Reading a minibinder interface on a ClpX-type ZB domain

The target is a ClpX-type ZB domain-containing protein from Campylobacterales: MKSGDIYICNICSLKSSDDENAVFIKAHKNGETVHICTSCMPSVIHGSGMVVKSNSEIEEELQDAAN

The starting design is a minibinder of 94 residues: SNGYASEEEDFKIAATLLMKLIRRLEKIGDPKKAKKANDKIVDDLVAKAAKRIPKKKLARIKKVLLAVGKEYIKDPKPKVAGLEFEVLPEDDDS

Predicted complex (target, then binder):
Amino acid sequence: MKSGDIYICNICSLKSSDDENAVFIKAHKNGETVHICTSCMPSVIHGSGMVVKSNSEIEEELQDAAN
Amino acid sequence: SNGYASEEEDFKIAATLLMKLIRRLEKIGDPKKAKKANDKIVDDLVAKAAKRIPKKKLARIKKVLLAVGKEYIKDPKPKVAGLEFEVLPEDDDS
Repeated sequence: MKSGDIYICNICSLKSSDDENAVFIKAHKNGETVHICTSCMPSVIHGSGMVVKSNSEIEEELQDAAN
Repeated sequence: SNGYASEEEDFKIAATLLMKLIRRLEKIGDPKKAKKANDKIVDDLVAKAAKRIPKKKLARIKKVLLAVGKEYIKDPKPKVAGLEFEVLPEDDDS
């Protein structure tokens, strides 16, 4: 998910602000744009048990953390 | 700017390298041959991207490519959870 200048992984919620060398993969799922950090890609290829959070789920997590 | 890709260009390059890795491993097919070839394939892919991506990010990507190759060889049915990755536009390499 892109939030202003920050990218947030739709799998592990890693923020680009927390890791300056993080690289993200831009993807499309269910008509929305998501981002996946490269560190999650081995698990995505393996396929079992991976949950790709929606942008709404990420936004809820960010709002809960701010409160 | 020094000719490096933009932030989103870096993302597209990373996705392209991952897809090329999977395609090369798929063409080999045989797990023993693929396992032996994985390190060289990753080195070749990284070498082609070296002038487009900053060194620290490229090192991160190389580590991921090695891990992805190992996971693909264990189970060569890629399970991409309904994701359509944005990659660089390119000519067919066939």

The site spans a target strand from Phe24 to Lys29, the preceding loop with Asp19, Asn21 and Val23, and a helical stretch from Thr38 to His46. The binder faces it with its first and third helices and a C-terminal loop. Every verdict on binding here is computed from predicted structures, with nothing measured. Each trial alters the best design so far, called the template, and is compared with it.

Binder Val80, in the C-terminal loop, only grazes target Val44. Is it true or false that Val80Phe weakens predicted binding? False, the model gives a stronger binder, and this becomes the template. Phe80 rests against target Val44 and Ile45 and forms backbone hydrogen bonds with both, while the backbone of binder Ala81 gains a bond to target Lys29. The larger ring probably seats the loop on this hydrophobic patch, outweighing contacts lost elsewhere with target Ile25 and Gly47.

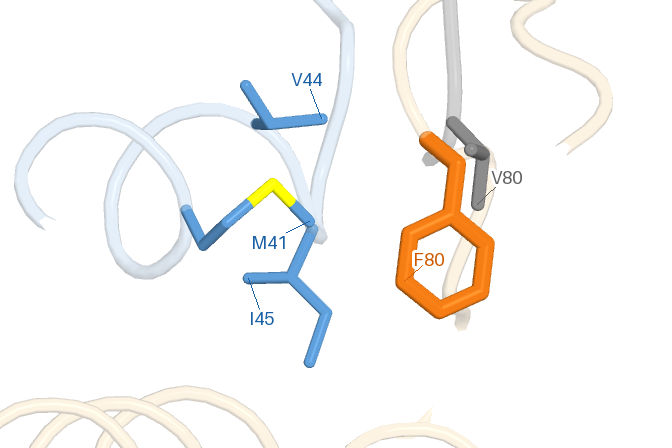
Val80Phe, with the old side chain gray and the new one orange, beside target Met41, Val44 and Ile45 in blue. Each close-up shows one of several predicted models, with close polar atoms joined by dashes; the discussion ignores those that don't recur across predictions.

In the same loop, binder Leu83 touches target Ala27, Lys29, Ile36 and Val52. Is Leu83Ile predicted to be affinity-enhancing, affinity-reducing or affinity-neutral? Affinity-reducing, so leucine stays. Ile83 keeps target Ala27 and Ile36 but loses Lys29 and Val52. The two side chains are similarly hydrophobic, which suggests that shape matters: isoleucine branches closer to the backbone and may fill this space less well.

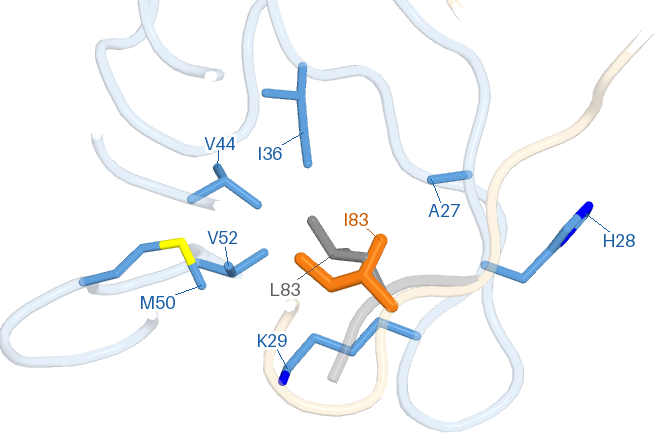
Leu83Ile among target Ala27, Lys29, Ile36 and Val52.

Binder Ile22, in the first helix, makes marginal contact with target Ile45. Is predicted binding impaired by Ile22Met? No, it is preserved, and without a gain the template is unchanged. Met22 finds no consistent partner on the target, but there was probably little to lose here.

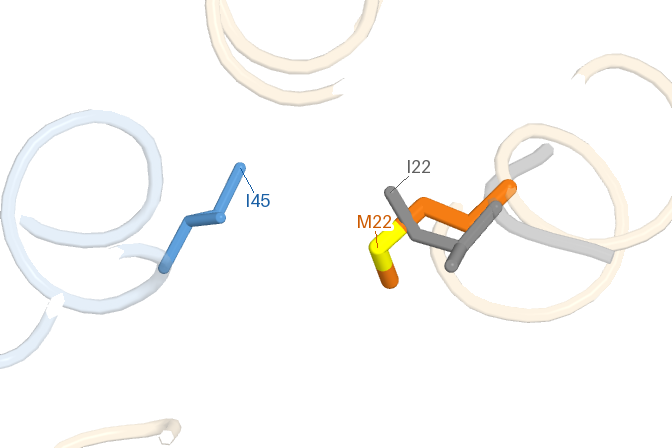
Ile22Met near target Ile45.

Binder Lys57, in the third helix, lies against target Asn21 and Val23. Lys79, in the binder's loop, touches target His46 and shares a backbone hydrogen bond with Ile45. Would Lys57Ala/Lys79Glu help or hurt the modelled interaction? It hurts, and the pair is dropped. Ala57 hardly reaches target Val23, Glu79 keeps the backbone bond but leaves His46, and binder Ala15 loses target Ile25. The long lysine chains may supply useful packing, though their shares cannot be separated.

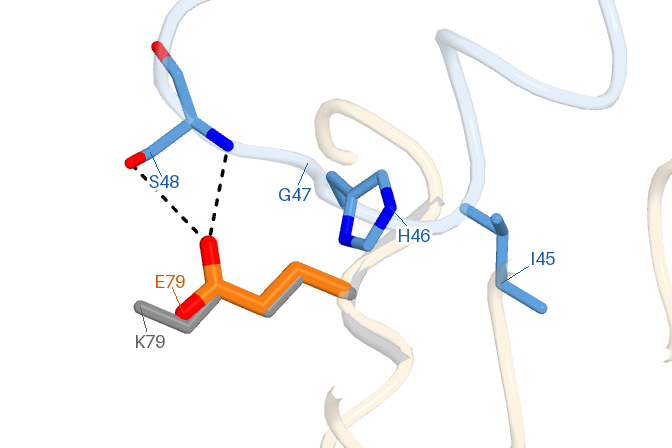
Lys79Glu beside target Ile45, His46 and Gly47.

Binder Val64, in the third helix, meets target Thr38. Does Val64Leu make the design bind better in the model? No, predicted binding stays about the same, and valine is retained. Leu64 reaches target Met41 as well, and binder Glu8 gains a salt bridge to target Lys2. However, binder Leu18 and Val68 lose that methionine, and binder Leu83 loses target Ile36. The extra bulk seems merely to redistribute the packing.

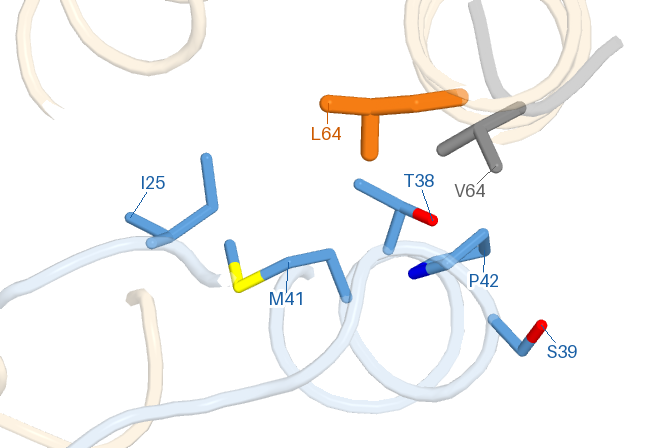
Val64Leu facing target Thr38, Met41 and Pro42.

Glu86, in the binder's loop, lies against target Lys26 and His28, with a salt bridge and a backbone hydrogen bond to the lysine and a hydrogen bond to the histidine. Is it true that Glu86Gln weakens predicted binding? True, and the template keeps glutamate. Gln86 only brushes both partners, and binder Phe11 loses target His35. Glutamine is similar in size but uncharged, so the charge probably helps hold this end of the loop against the strand in this template.

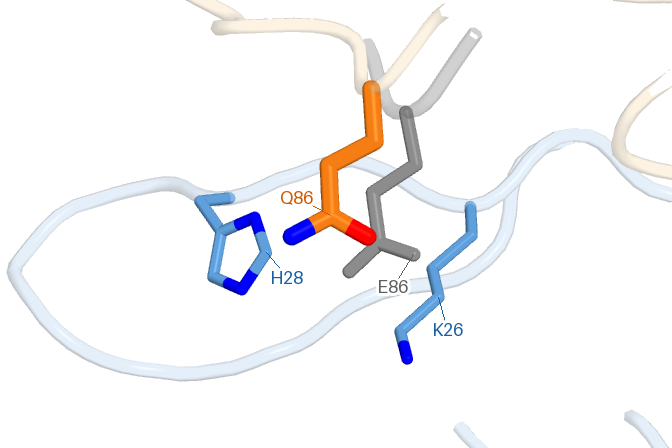
Glu86Gln opposite target Lys26 and His28.

Among the binder's loop residues, Asp75 touches target His46, and Phe85 covers target Ile25, Ala27 and Met41. Does Asp75Glu/Phe85Arg count as enhancing, reducing or neutral for predicted affinity? Reducing, by a large margin, and neither substitution is kept. Glu75 adds a hydrogen bond to target His46, but Arg85 has no lasting contact, and binder Glu86 loses its backbone bond to target Lys26. Placing a charge over a hydrophobic patch is the likely cost, although the arginine is not tested alone.

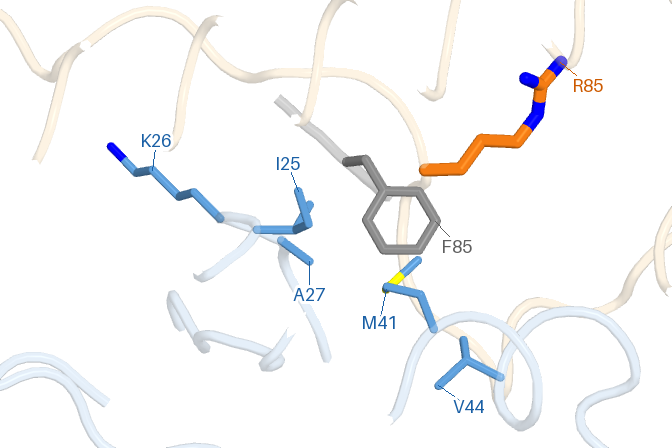
Phe85Arg with target Ile25, Ala27 and Met41.

Binder Val64 still sits against target Thr38. Is modelled binding impaired by Val64Ala? No, it holds about level, and the template stands. Ala64 keeps the threonine contact, while binder Leu18 loses target Met41. Since both alanine and leucine are tolerated, this helix position appears undemanding about size.

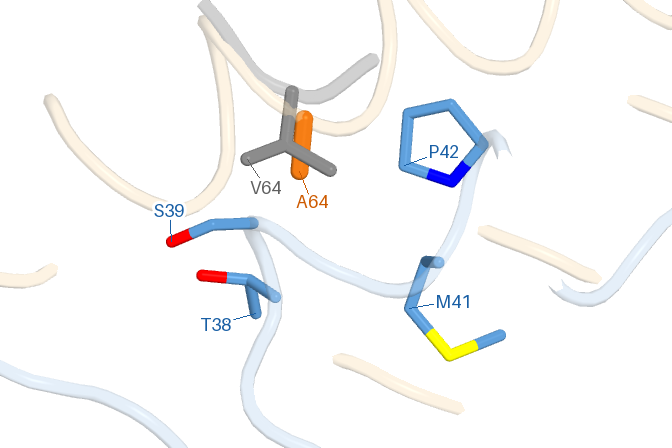
Val64Ala beside target Thr38, Ser39 and Met41.

Binder Arg60, in the third helix, forms a salt bridge with target Asp19 and leans on Asn21, while binder Asp75 meets target His46. Would Arg60Pro/Asp75Ala help or hurt? It is predicted to hurt, so both are set aside. Pro60 makes no stable contact, and Ala75 only skims the histidine. The lost salt bridge, proline's tendency to disturb helices and the reduced contact at position 75 could each contribute.

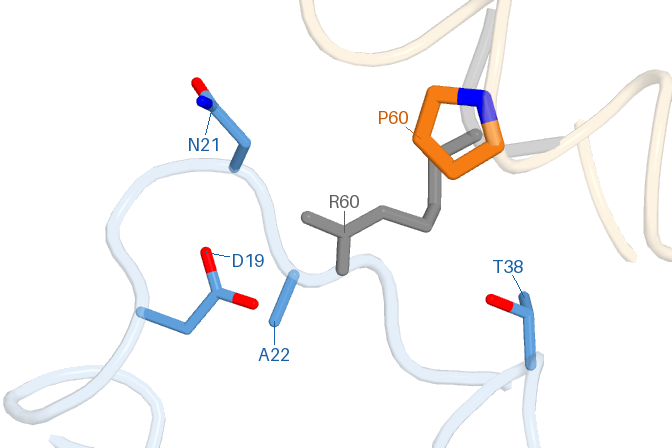
Arg60Pro opposite target Asp19 and Asn21.

Binder Leu18, in the first helix, touches target Met41, and binder Phe80 holds target Val44 and Ile45. Does Leu18Phe/Phe80Ile improve predicted binding? No, the modelled design binds worse and is not kept. Phe18 adds target Ile25 and Thr38, but Ile80 touches only target Val44 and loses both backbone bonds. A less well seated loop is a plausible cause, though this pair alone cannot establish it.

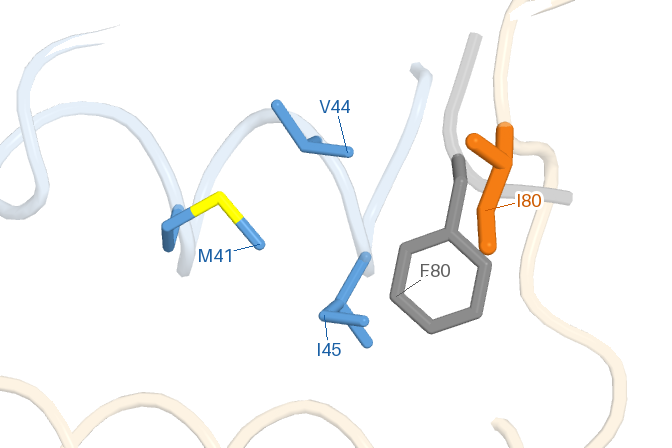
Phe80Ile against target Met41, Val44 and Ile45.

Binder Phe80 thus keeps its packing and backbone bonds with target Val44 and Ile45. Is it true or false that Phe80Glu makes a weaker binder in the model? True, and phenylalanine stays. Glu80 trades those contacts for a salt bridge with target Lys29. Binder Lys79 also loses its backbone bond to target Ile45, and binder Ala67 and Glu71 leave target Pro42. A new charge pair apparently cannot replace the ring's hydrophobic fit.

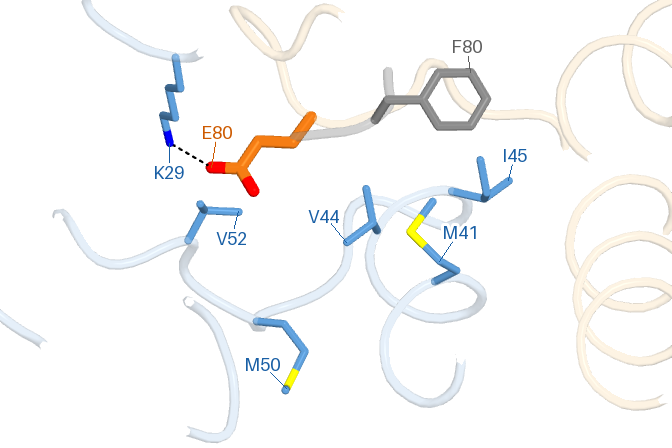
Phe80Glu among target Lys29, Val44 and Ile45.

Binder Ala67, in the third helix, rests on target Pro42. Is Ala67Leu expected to enhance affinity, reduce it or be neutral? It is computed to be neutral, so alanine remains. Leu67 touches the same proline and nothing new, suggesting that its extra carbons have little more to cover.

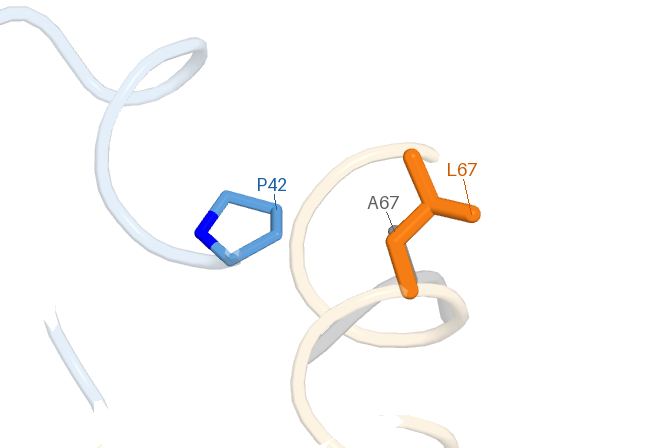
Ala67Leu next to target Pro42.

On the same helix, binder Ile61 contacts target Val23. Does Ile61Val impair predicted binding? No, it is preserved, and the template carries on as before. Val61 still reaches that valine, so the smaller branched side chain seems sufficient.

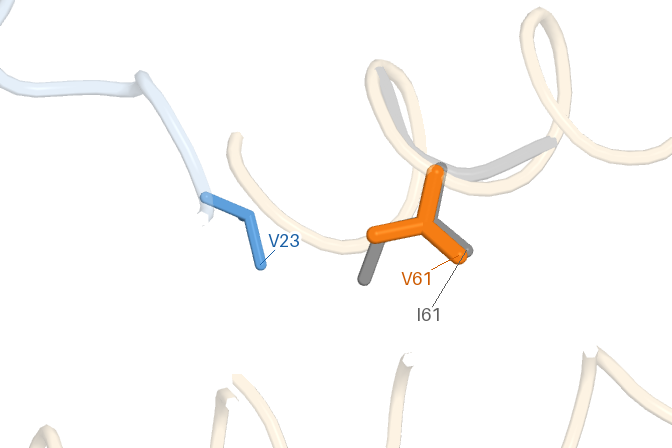
Ile61Val beside target Val23.

Binder Phe11, in the first helix, touches target Tyr7, Phe24 and His35, and binder Tyr72, in the third, meets target Ile45. Would Phe11Trp/Tyr72Lys help or hurt the computed interaction? It hurts, and neither is adopted. Trp11 exchanges target His35 for Val23. Lys72 scarcely reaches target Ile45, although binder Val68 picks that residue up. Losing the tyrosine's cover or accommodating the bulkier tryptophan could be responsible.

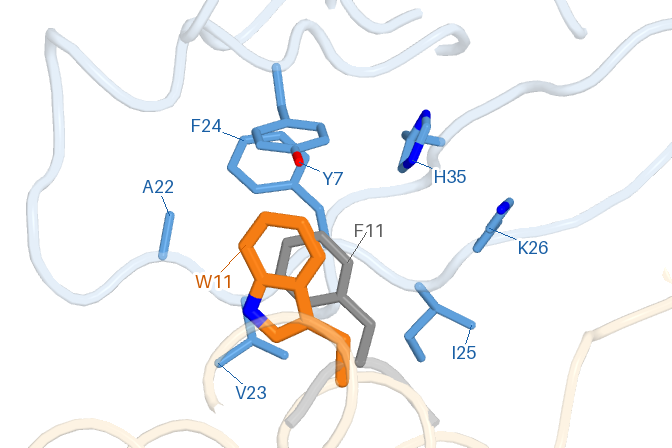
Phe11Trp among target Tyr7, Val23, Phe24 and His35.

Glu84, in the binder's loop, shares a backbone hydrogen bond with target His28. Does Glu84Asp make the design bind better? No, predicted binding is about the same, and glutamate stays. Asp84 makes the same bond, as might be expected of a contact that uses only main-chain atoms.

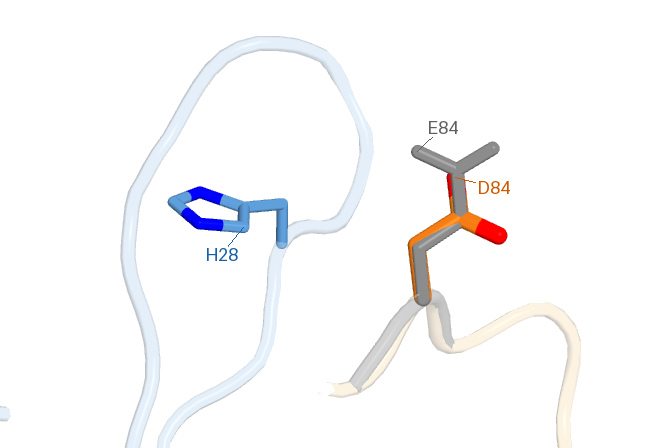
Glu84Asp alongside target His28.

Binder Lys56, in the third helix, touches target Asn21, while Lys77 in the binder's loop has no regular partner. Is it true that Lys56Gly/Lys77Arg weakens modelled binding? False, it barely shifts, and the template is retained. Gly56 keeps only a trace of the asparagine contact, and Arg77 stays clear of the target. Binder Val68 replaces Tyr72 against target Ile45. Neither lysine appears essential.

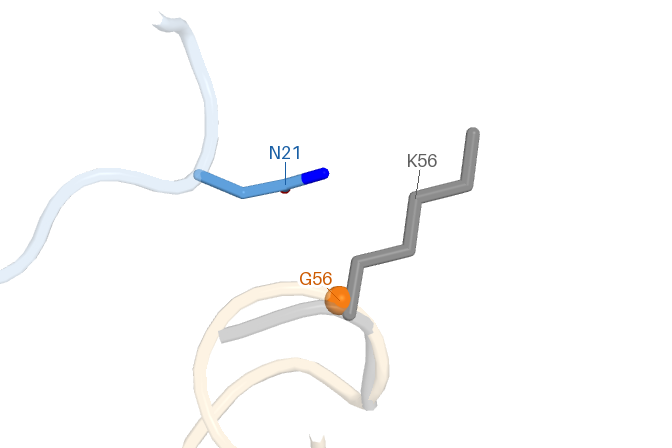
Lys56Gly near target Asn21.

In the binder's first helix, Asp10 grazes target Val23, and its neighbour Phe11 meets target Tyr7, Phe24 and His35. Is Asp10Ile/Phe11Gln predicted to be affinity-enhancing, affinity-reducing or affinity-neutral? Affinity-enhancing, and both substitutions join the template. Ile10 still only grazes the valine, and Gln11 keeps target Tyr7 and Phe24 without His35, so their own contacts do not explain the gain. Nearby, binder Glu8 forms a salt bridge with target Lys2, and binder Ala14 reaches target Ile25. The helix may sit more favorably, but neither substitution can be credited alone.

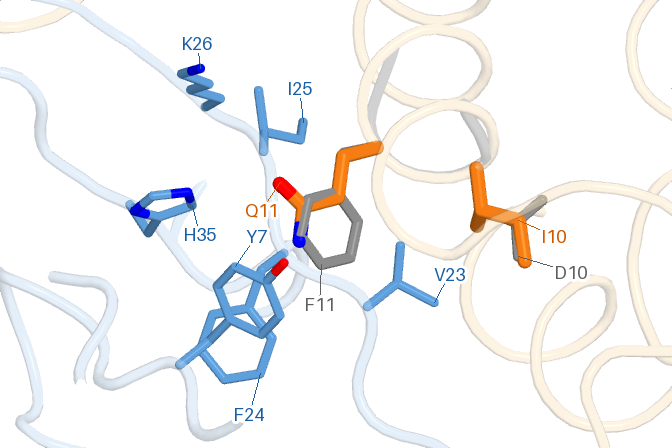
Asp10Ile/Phe11Gln with target Tyr7, Val23, Phe24 and His35.

In this template, binder Leu18 touches target Met41. Is predicted binding impaired by Leu18Phe alone? No, it is preserved, and leucine stays. Phe18 again adds target Ile25 and Thr38, so more contacts need not mean a better prediction. This also points toward Phe80Ile as the cost in the earlier pair, though the template has since changed.

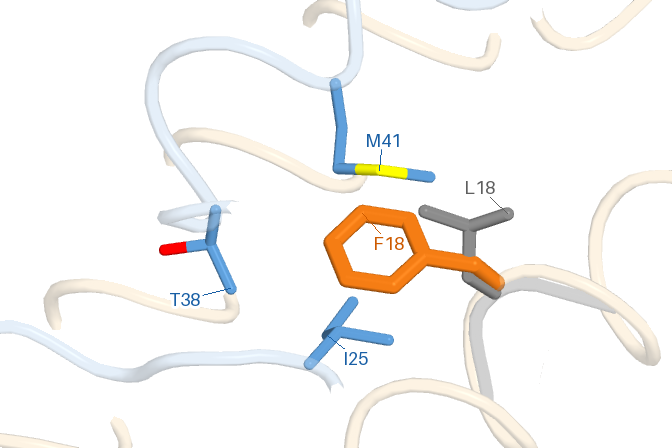
Leu18Phe facing target Ile25, Thr38 and Met41.

Binder Phe85 covers target Ile25, Ala27 and Met41, and binder Glu86 bonds to target Lys26 and His28. Would Phe85Met/Glu86Gln help or hurt the modelled interaction? Neither, really, and the template stands. Met85 keeps only target Ile25. Gln86 loses the salt bridge and the histidine but retains its packing and backbone bond with target Lys26, while binder Lys79 and Phe80 gain target His46 and Met41, respectively. The surviving backbone bond may explain why glutamine is tolerated here, whether because of the methionine or the newer template.

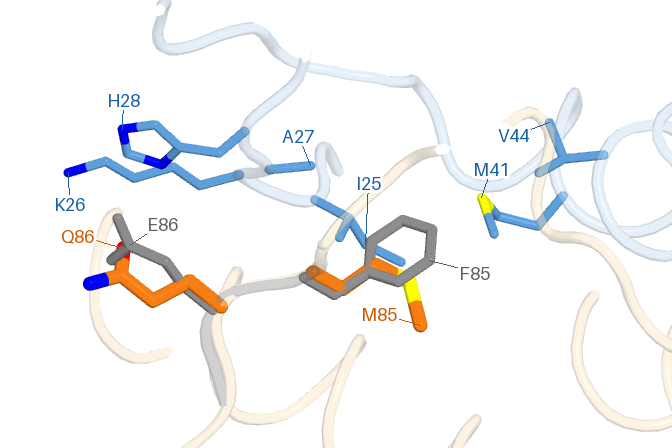
Phe85Met/Glu86Gln along target Ile25, Lys26, Ala27 and His28.

The best design overall carries Asp10Ile/Phe11Gln/Val80Phe and is predicted to bind far better than the start: SNGYASEEEIQKIAATLLMKLIRRLEKIGDPKKAKKANDKIVDDLVAKAAKRIPKKKLARIKKVLLAVGKEYIKDPKPKFAGLEFEVLPEDDDS

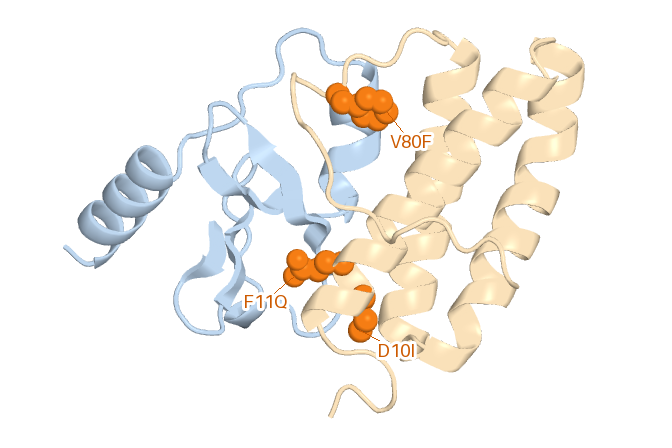
The final complex, with the target pale blue, the binder pale orange and the side chains that differ from the start as orange spheres.

The predictions favor a binder loop that makes backbone hydrogen bonds to target Lys26, His28, Val44 and Ile45 and covers the hydrophobic surface between them. On the binder, that means phenylalanine over valine, isoleucine or glutamate at 80, and leucine over isoleucine at 83. Position 85 seems best kept hydrophobic, and glutamate is the safer choice at 86, where the effect of glutamine depends on context.

On the binder's helices, the predictions favor Ile10 with Gln11 and, on the evidence of paired substitutions only, keeping Lys57, Arg60 and Tyr72, along with Asp75 and Lys79 in the loop. Positions 18, 22, 61, 64 and 67 accept the hydrophobic alternatives tried without clear benefit. The predictions argue against charges on the hydrophobic patch, changes that loosen the loop's backbone bonds and, probably, a helix proline in place of the arginine that pairs with target Asp19.